Side-chain swaps in a minibinder against a Clostridium DUF3791 domain-containing protein

Target, the DUF3791 domain-containing protein from Clostridium: MTNKYSYKGQDITLDIIMKVEKIISIICEKTGETFEEVLKKFYKSNTYKALQNTESVLWAESSQYIVDELFREWESK

Starting binder: MTREERLKLRAEVVNELRDLLKAAVSFAARMAKNGGDDDDDDDKKALKRFKSLYEELDDELEELFANED

This is the structural model for those sequences.
């Protein structure tokens, strides 16, 4: 089994999972949208694609930083 | 597959991801309380399973959301 999420030889998949959980929770609280509604927008976002690219090191930022990036992306569309 | 069948499948996979995310956070909190180093073979197996299932659900959701109509 190959690790989809690695950075400099370290498996950061759990870090990604925990970040995703927190990001979605923050957005649901802020917008009142359902988990599925937020998840759909999140999965289509360039910010999530950047989060999945471990070389971006975005996964090391705070959840609120990433949430702010998502809102900026969604407002610019 | 009909639109309604597709939406039902999507909702089911979304719920599976929600459950996985909550379980993984609880697992990580338990690991942190126990000192943080993974010296337990059962913890190593559980971590591998969380990672594998997340990768599977992530791929499924990306495909399901991409085929939205």
């Amino acid at each position: 089994m190959t690790n989809k999420y690695s950075y400099k030889g370290q498996d950061i998949t759990l870090d990604i999972i925990m970040k995703v959980e927190k990001i979605i929770s923050i957005i649901c609280e802020k917008t009142g949208e359902t988990f599925e509604e937020v998840l759909k927008k999140f999965y289509k976002s360039n910010t999530y694609k950047a989060l999945q690219n471990t070389e971006s090191v975005l996964w090391a930022e705070s959840s609120q930083y990433i949430v702010d990036e998502l809102f900026r992306e969604w407002e610019s569309k | 597959m009909t639109r309604e069948e597709r939406l039902k499948l999507r909702a089911e996979v979304v719920n599976e991801l929600r459950d996985l995310l909550k379980a993984a956070v609880s697992f990580a909190a338990r690991m942190a309380k126990n000192g943080g180093d993974d010296d337990d073979d059962d913890d190593k197996k559980a971590l591998k399973r969380f990672k594998s299932l997340y990768e599977e659900l992530d791929d499924e959701l990306e495909e399901l959301f991409a085929n939205e109509d």

All structures and effects described here come from a structural model, so they are plausible predictions that no measurement has confirmed.

1. Q: With the starting binder as the reference, what does V14S/F65Y do? A: The predicted effect is strongly negative. Binder V14, in helix 1, rests against target F35, E36 and L39, while binder F65, in helix 2, covers target L39, K40 and Y43. The mutant cannot be placed reliably on the target. Making both side chains more polar may weaken this patch, but neither swap can be blamed alone.

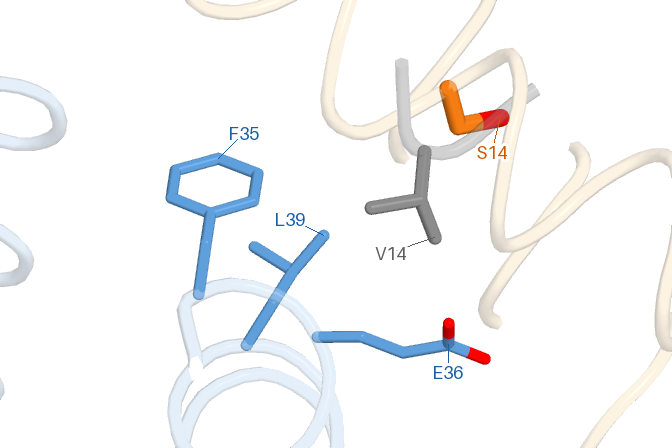
Binder swap V14S overlaid on the reference pose near target F35, E36 and L39, with the old side chain gray, the new one orange and target residues blue. In every panel, a dashed line is a polar contact in that particular model; only those that persist from model to model count as bonds in the text.

2. Q: How does K48H/S52A, in helix 2, compare? A: The predicted effect is neutral, and the reference stays. Binder K48 only grazes target M1, and H48, S52 and A52 make no lasting contact, which probably explains the indifference.

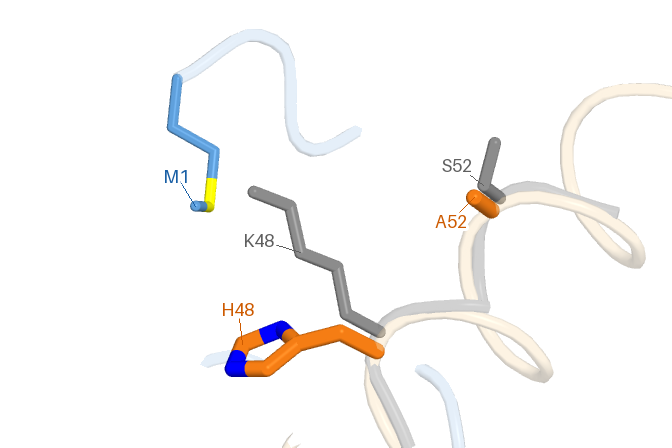
Binder swaps K48H/S52A, with target M1.

3. Q: What comes of A28V/D42A/E62I? A: The prediction is positive, and this mutant becomes the reference. In helix 1, the larger V28 keeps alanine's contact with target M18 and adds target L14. In helix 2, I62 still lies against target Y43 but gives up a hydrogen bond to target Q52. Binder position 42 stays clear of the target, and binder L21 loses target V20. Extra nonpolar packing may explain the gain, though no swap is isolated.

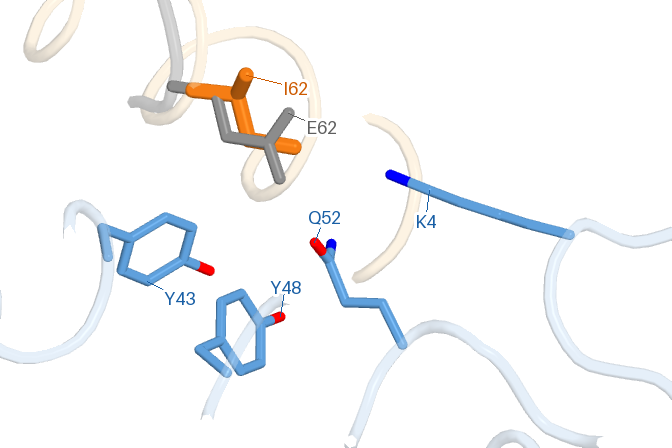
Binder swap E62I, with target K4, Y43, Y48 and Q52.

4. Q: What happens with V14D/L47M/L61W? A: A large negative effect is predicted, with no dependable bound arrangement. In the reference, binder L47 touches target L14, binder L61 touches target Y43, and binder V14 meets target F35, E36 and L39. Aspartate may be repelled by that glutamate, and tryptophan may crowd the interface.

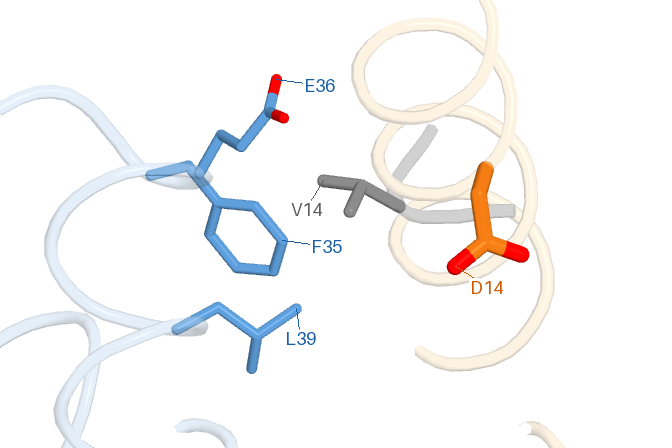
Binder swap V14D overlaid on the reference pose, with target F35, E36 and L39.

5. Q: How does R18I/F50V, one swap in each helix, fare? A: Its predicted effect is negative. Binder R18 touches target F35, and I18 also reaches E36 and L39; binder position 50 only brushes target I17 either way. However, binder R10 loses a salt bridge to target E36, binder V14 leaves target F35, and binder F65 trades target L39 for K44. These losses may outweigh the new packing.

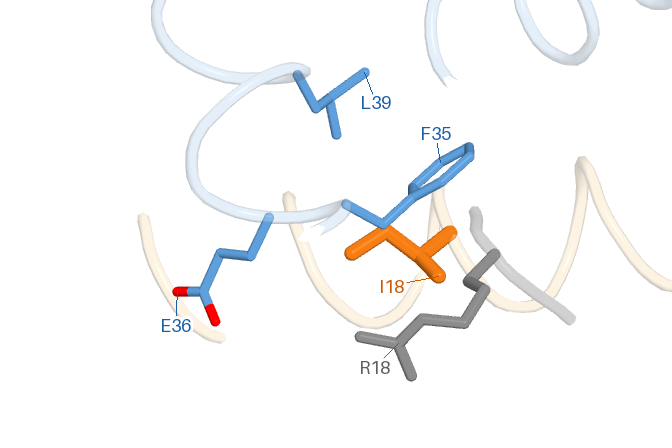
Binder swap R18I, with target F35, E36 and L39.

6. Q: What about R18S/L21E, in helix 1? A: The modelled effect is strongly negative. Both original side chains lean on target F35, with binder L21 also against target E21, whereas the mutant finds no convincing fit. The swaps plausibly uncover the aromatic ring and bring two acids together.

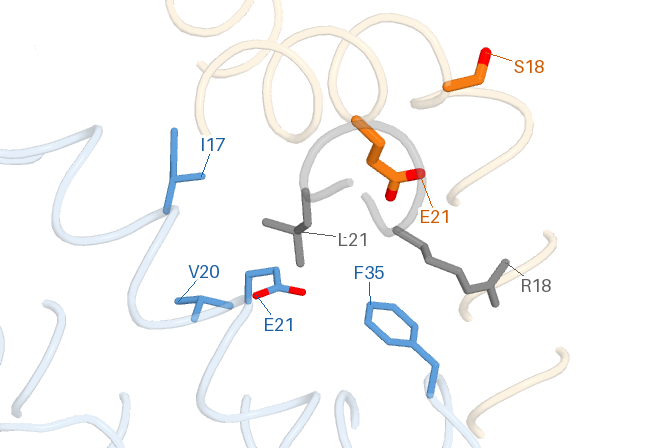
Binder swaps R18S/L21E overlaid on the reference pose, with target I17, V20, E21 and F35.

7. Q: What does L61I/E68M do? A: The prediction is negative by a wide margin. Binder I61 still touches target Y43, but in the terminal loop M68 loses glutamate's packing and salt bridge with target K40. The missing charge pair may matter, or the branching of isoleucine may suit helix 2 poorly; this mutant cannot separate the two.

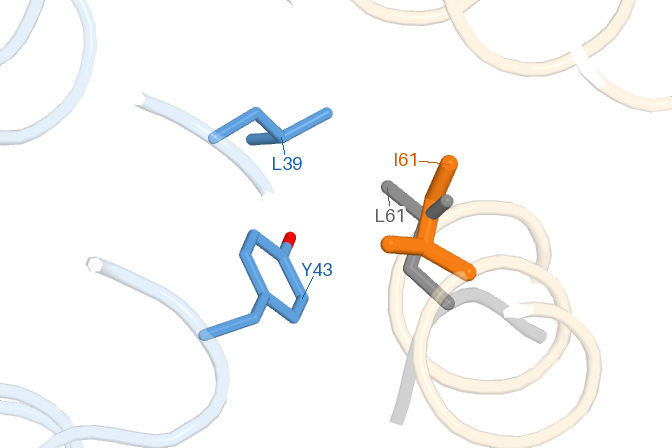
Binder swap L61I, with target L39 and Y43.

8. Q: How does V25A/Y54F compare? A: It has a positive predicted effect and takes over as the reference. In helix 1, A25 keeps target E21 but no longer reaches M18. In helix 2, F54 stays against target Y5, I16 and I17 while shedding tyrosine's hydrogen bond to target Y48. Binder D58 also loses its bond to target Q52. A plain ring may suit this largely nonpolar site, but the contacts alone do not explain the gain.

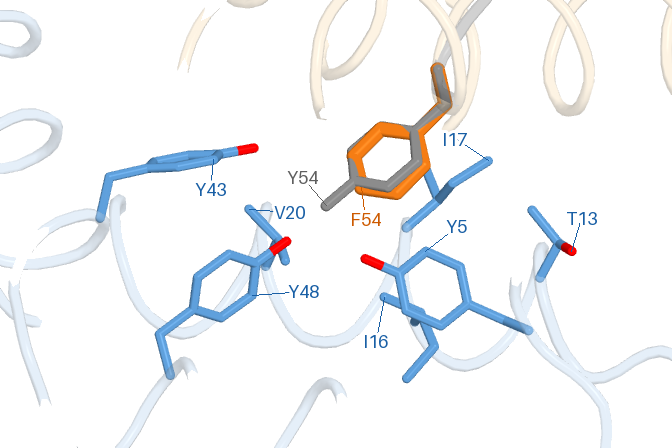
Binder swap Y54F, with target Y5, I16, I17 and Y48.

9. Q: What follows from R18K/D58E/E68D? A: The effect is predicted to be negative. Binder K18 still touches target F35, and binder D68 still pairs with target K40, though without the earlier packing. In helix 2, D58 forms a salt bridge with target K4 and hydrogen bonds with target Y5, Y43 and Y48; the longer E58 loses the Y48 bond. Binder A25 and L61 also lose their packing, while binder I62 gains target Y48. Every charge is preserved, so side-chain geometry probably matters.

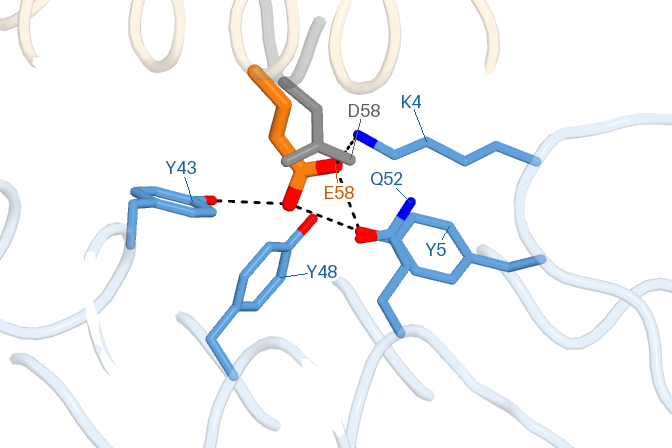
Binder swap D58E, with target K4, Y5, Y43 and Y48.

10. Q: And A24T/D58Y? A: The predicted effect is sharply negative, leaving no trustworthy model of the complex. Binder A24, in helix 1, only skims target I17 and M18. The likelier cause is D58Y, which puts a bulky neutral ring where a small acid links target K4 and the nearby tyrosines.

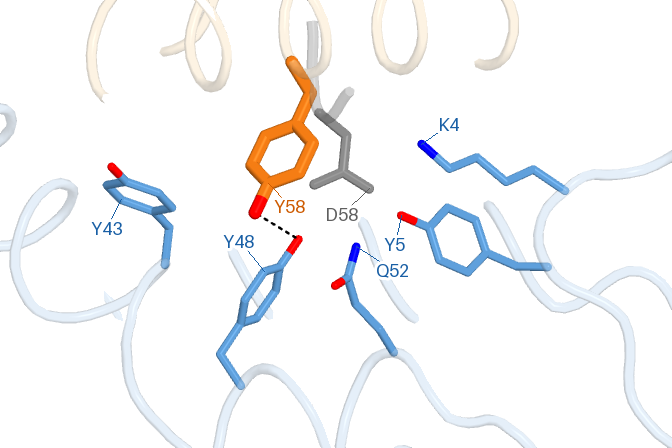
Binder swap D58Y, with target K4, Y5, Y43 and Y48.

11. Q: What does V14S/A24V, in helix 1, bring? A: The computed effect is positive, making this the reference. Binder V24 now sits against target I17, while binder S14 keeps only target E36. Binder L17 picks up target F35 and binder L61 picks up target L39, perhaps covering for the lost valine. Packing disappears between binder V28 and target M18, and between binder K51 and target D11. Since V14S also appears in mutant 1, serine seems acceptable in some settings, without necessarily causing this gain.

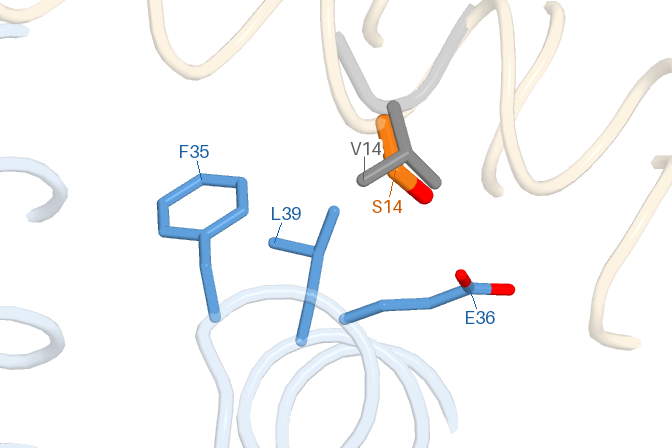
Binder swap V14S, with target F35, E36 and L39.

12. Q: How does D58Y/D59Q/E68Q fare? A: A strongly negative effect is predicted, and the binder's placement becomes uncertain. In the reference, binder D58 and D59 both pair with target K4, while binder E68 now only grazes target K44. Removing the acids around K4 is a likely cause, consistent with the other mutant carrying D58Y.

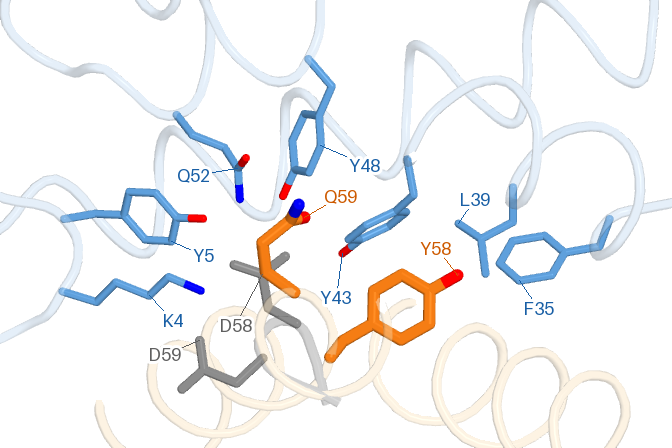
Binder swaps D58Y/D59Q overlaid on the reference pose, with target K4, Y5, Y43 and Y48.

13. Q: What happens with L47K/E55L/I62F, all in helix 2? A: The prediction comes out negative. Binder L55 adds packing with target Y5 and T13 but loses a hydrogen bond to the target K4 backbone. Binder F62 spreads from target Y43 to Y48 and Q52, and binder K47 still meets target L14. A charge beside that leucine, or the bulk of phenylalanine, may offset the wider contact.

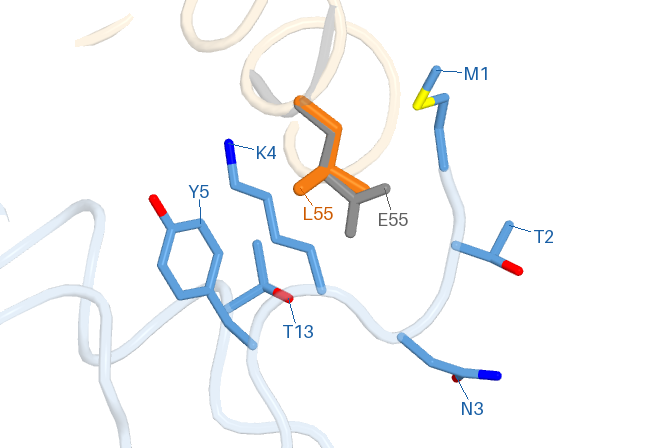
Binder swap E55L, with target K4, Y5 and T13.

14. Q: What comes of D38T/K51N? A: Essentially no change is predicted, so the reference stands. Binder loop position 38 has no steady contact either way. Binder N51 keeps target T13 but drops the salt bridge to target D11, suggesting that this pair contributes little.

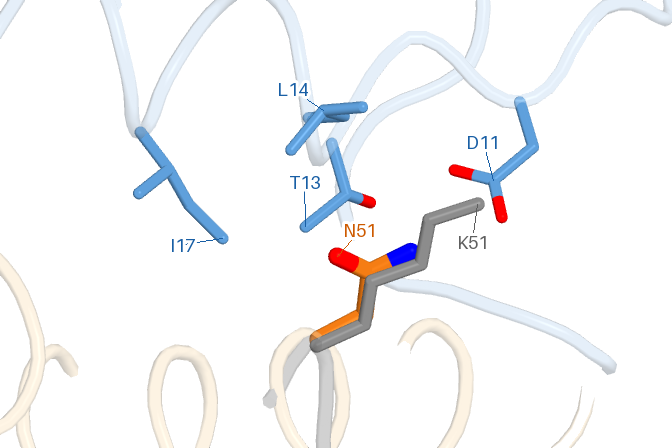
Binder swap K51N, with target D11, T13, L14 and I17.

15. Q: What about F54W/F65Y, in helix 2? A: The modelled effect is negative. Binder W54 keeps target Y5 and I17 but exchanges I16 for V20. Binder Y65 keeps target K40 and Y43 but loses L39 and a backbone hydrogen bond to target K44. Either site may fit phenylalanine better than a larger or more polar ring.

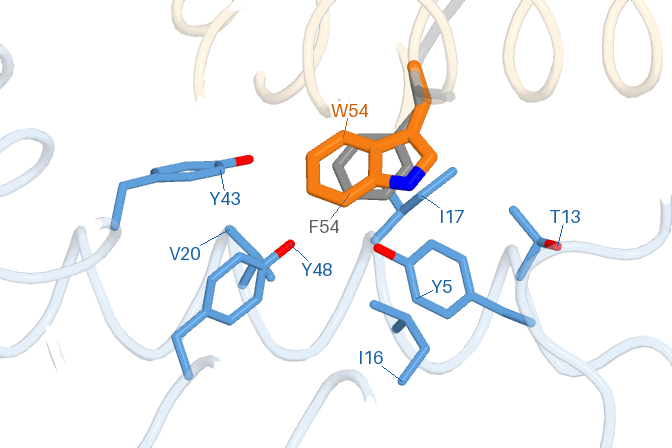
Binder swap F54W, with target Y5, I16, I17 and V20.

16. Q: How does A11H/L17M/F65W compare? A: Its predicted effect is negative. In helix 1, H11 gains a hydrogen bond to target E36, while M17 keeps target L39 but loses F35. Binder W65 retains its packing partners without the backbone bond to target K44, and binder E68 regains its salt bridge with target K40. The added polar contacts apparently cannot make up for a poorer fit at 17 or 65.

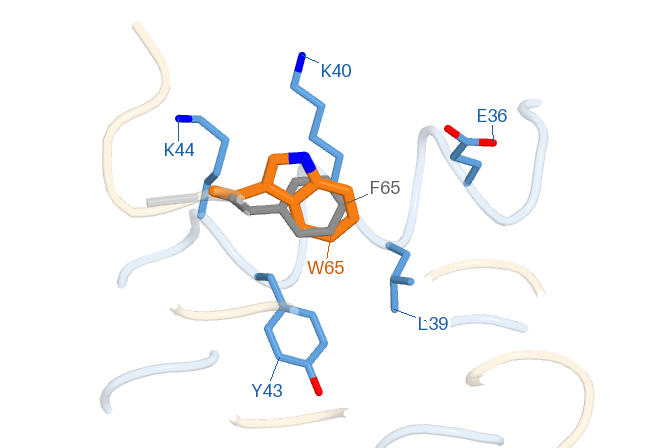
Binder swap F65W, with target L39, K40, Y43 and K44.

17. Q: What does K51A/E55I, in helix 2, do? A: The prediction is neutral, and the swaps are not kept. Binder A51 still touches target T13 without the bridge to D11. Binder I55 loses the hydrogen bond to the target K4 backbone but adds packing with target Y5 and T13, possibly an even trade.

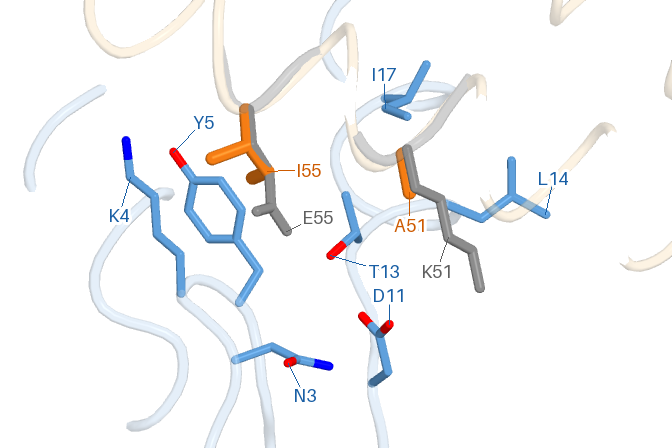
Binder swaps K51A/E55I, with target K4, Y5, D11 and T13.

The best design overall carries V14S/A24V/V25A/A28V/D42A/Y54F/E62I, with a strongly positive predicted effect relative to the start and a confidently modelled interface: MTREERLKLRAEVSNELRDLLKAVASFVARMAKNGGDDDDDADKKALKRFKSLFEELDDELIELFANED

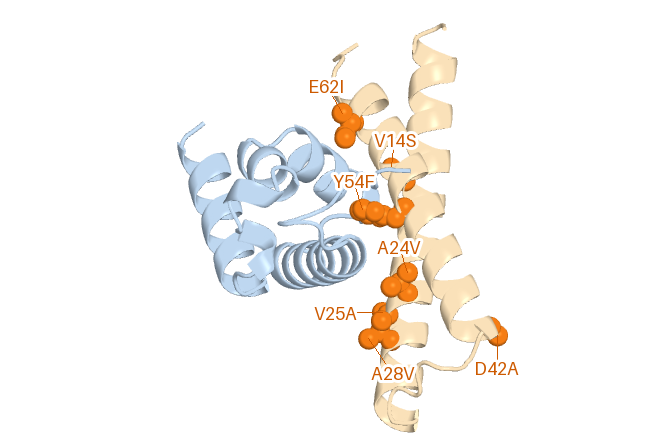
The final complex, with the target pale blue, the binder pale orange and side chains that differ from the start as orange spheres.

Against this target, the predictions favor a small acid at binder position 58, linking target K4, Y5, Y43 and Y48, with binder D59 alongside. Around it they favor nonpolar side chains: phenylalanine at 54 against target Y5, I16 and I17, and binder L61, I62 and F65 over target Y43. In helix 1, they favor L17, R18 and L21 on target F35 and valine at 24 on target I17. Binder positions 38, 48, 51, 52 and 55 appear tolerant.

Because every mutant combines swaps, the cautions are inferences. The predictions disfavor acids at binder positions 14 and 21, longer side chains at 58, and rings larger than phenylalanine at 54 and 65. Wider contact alone does not ensure a better predicted design.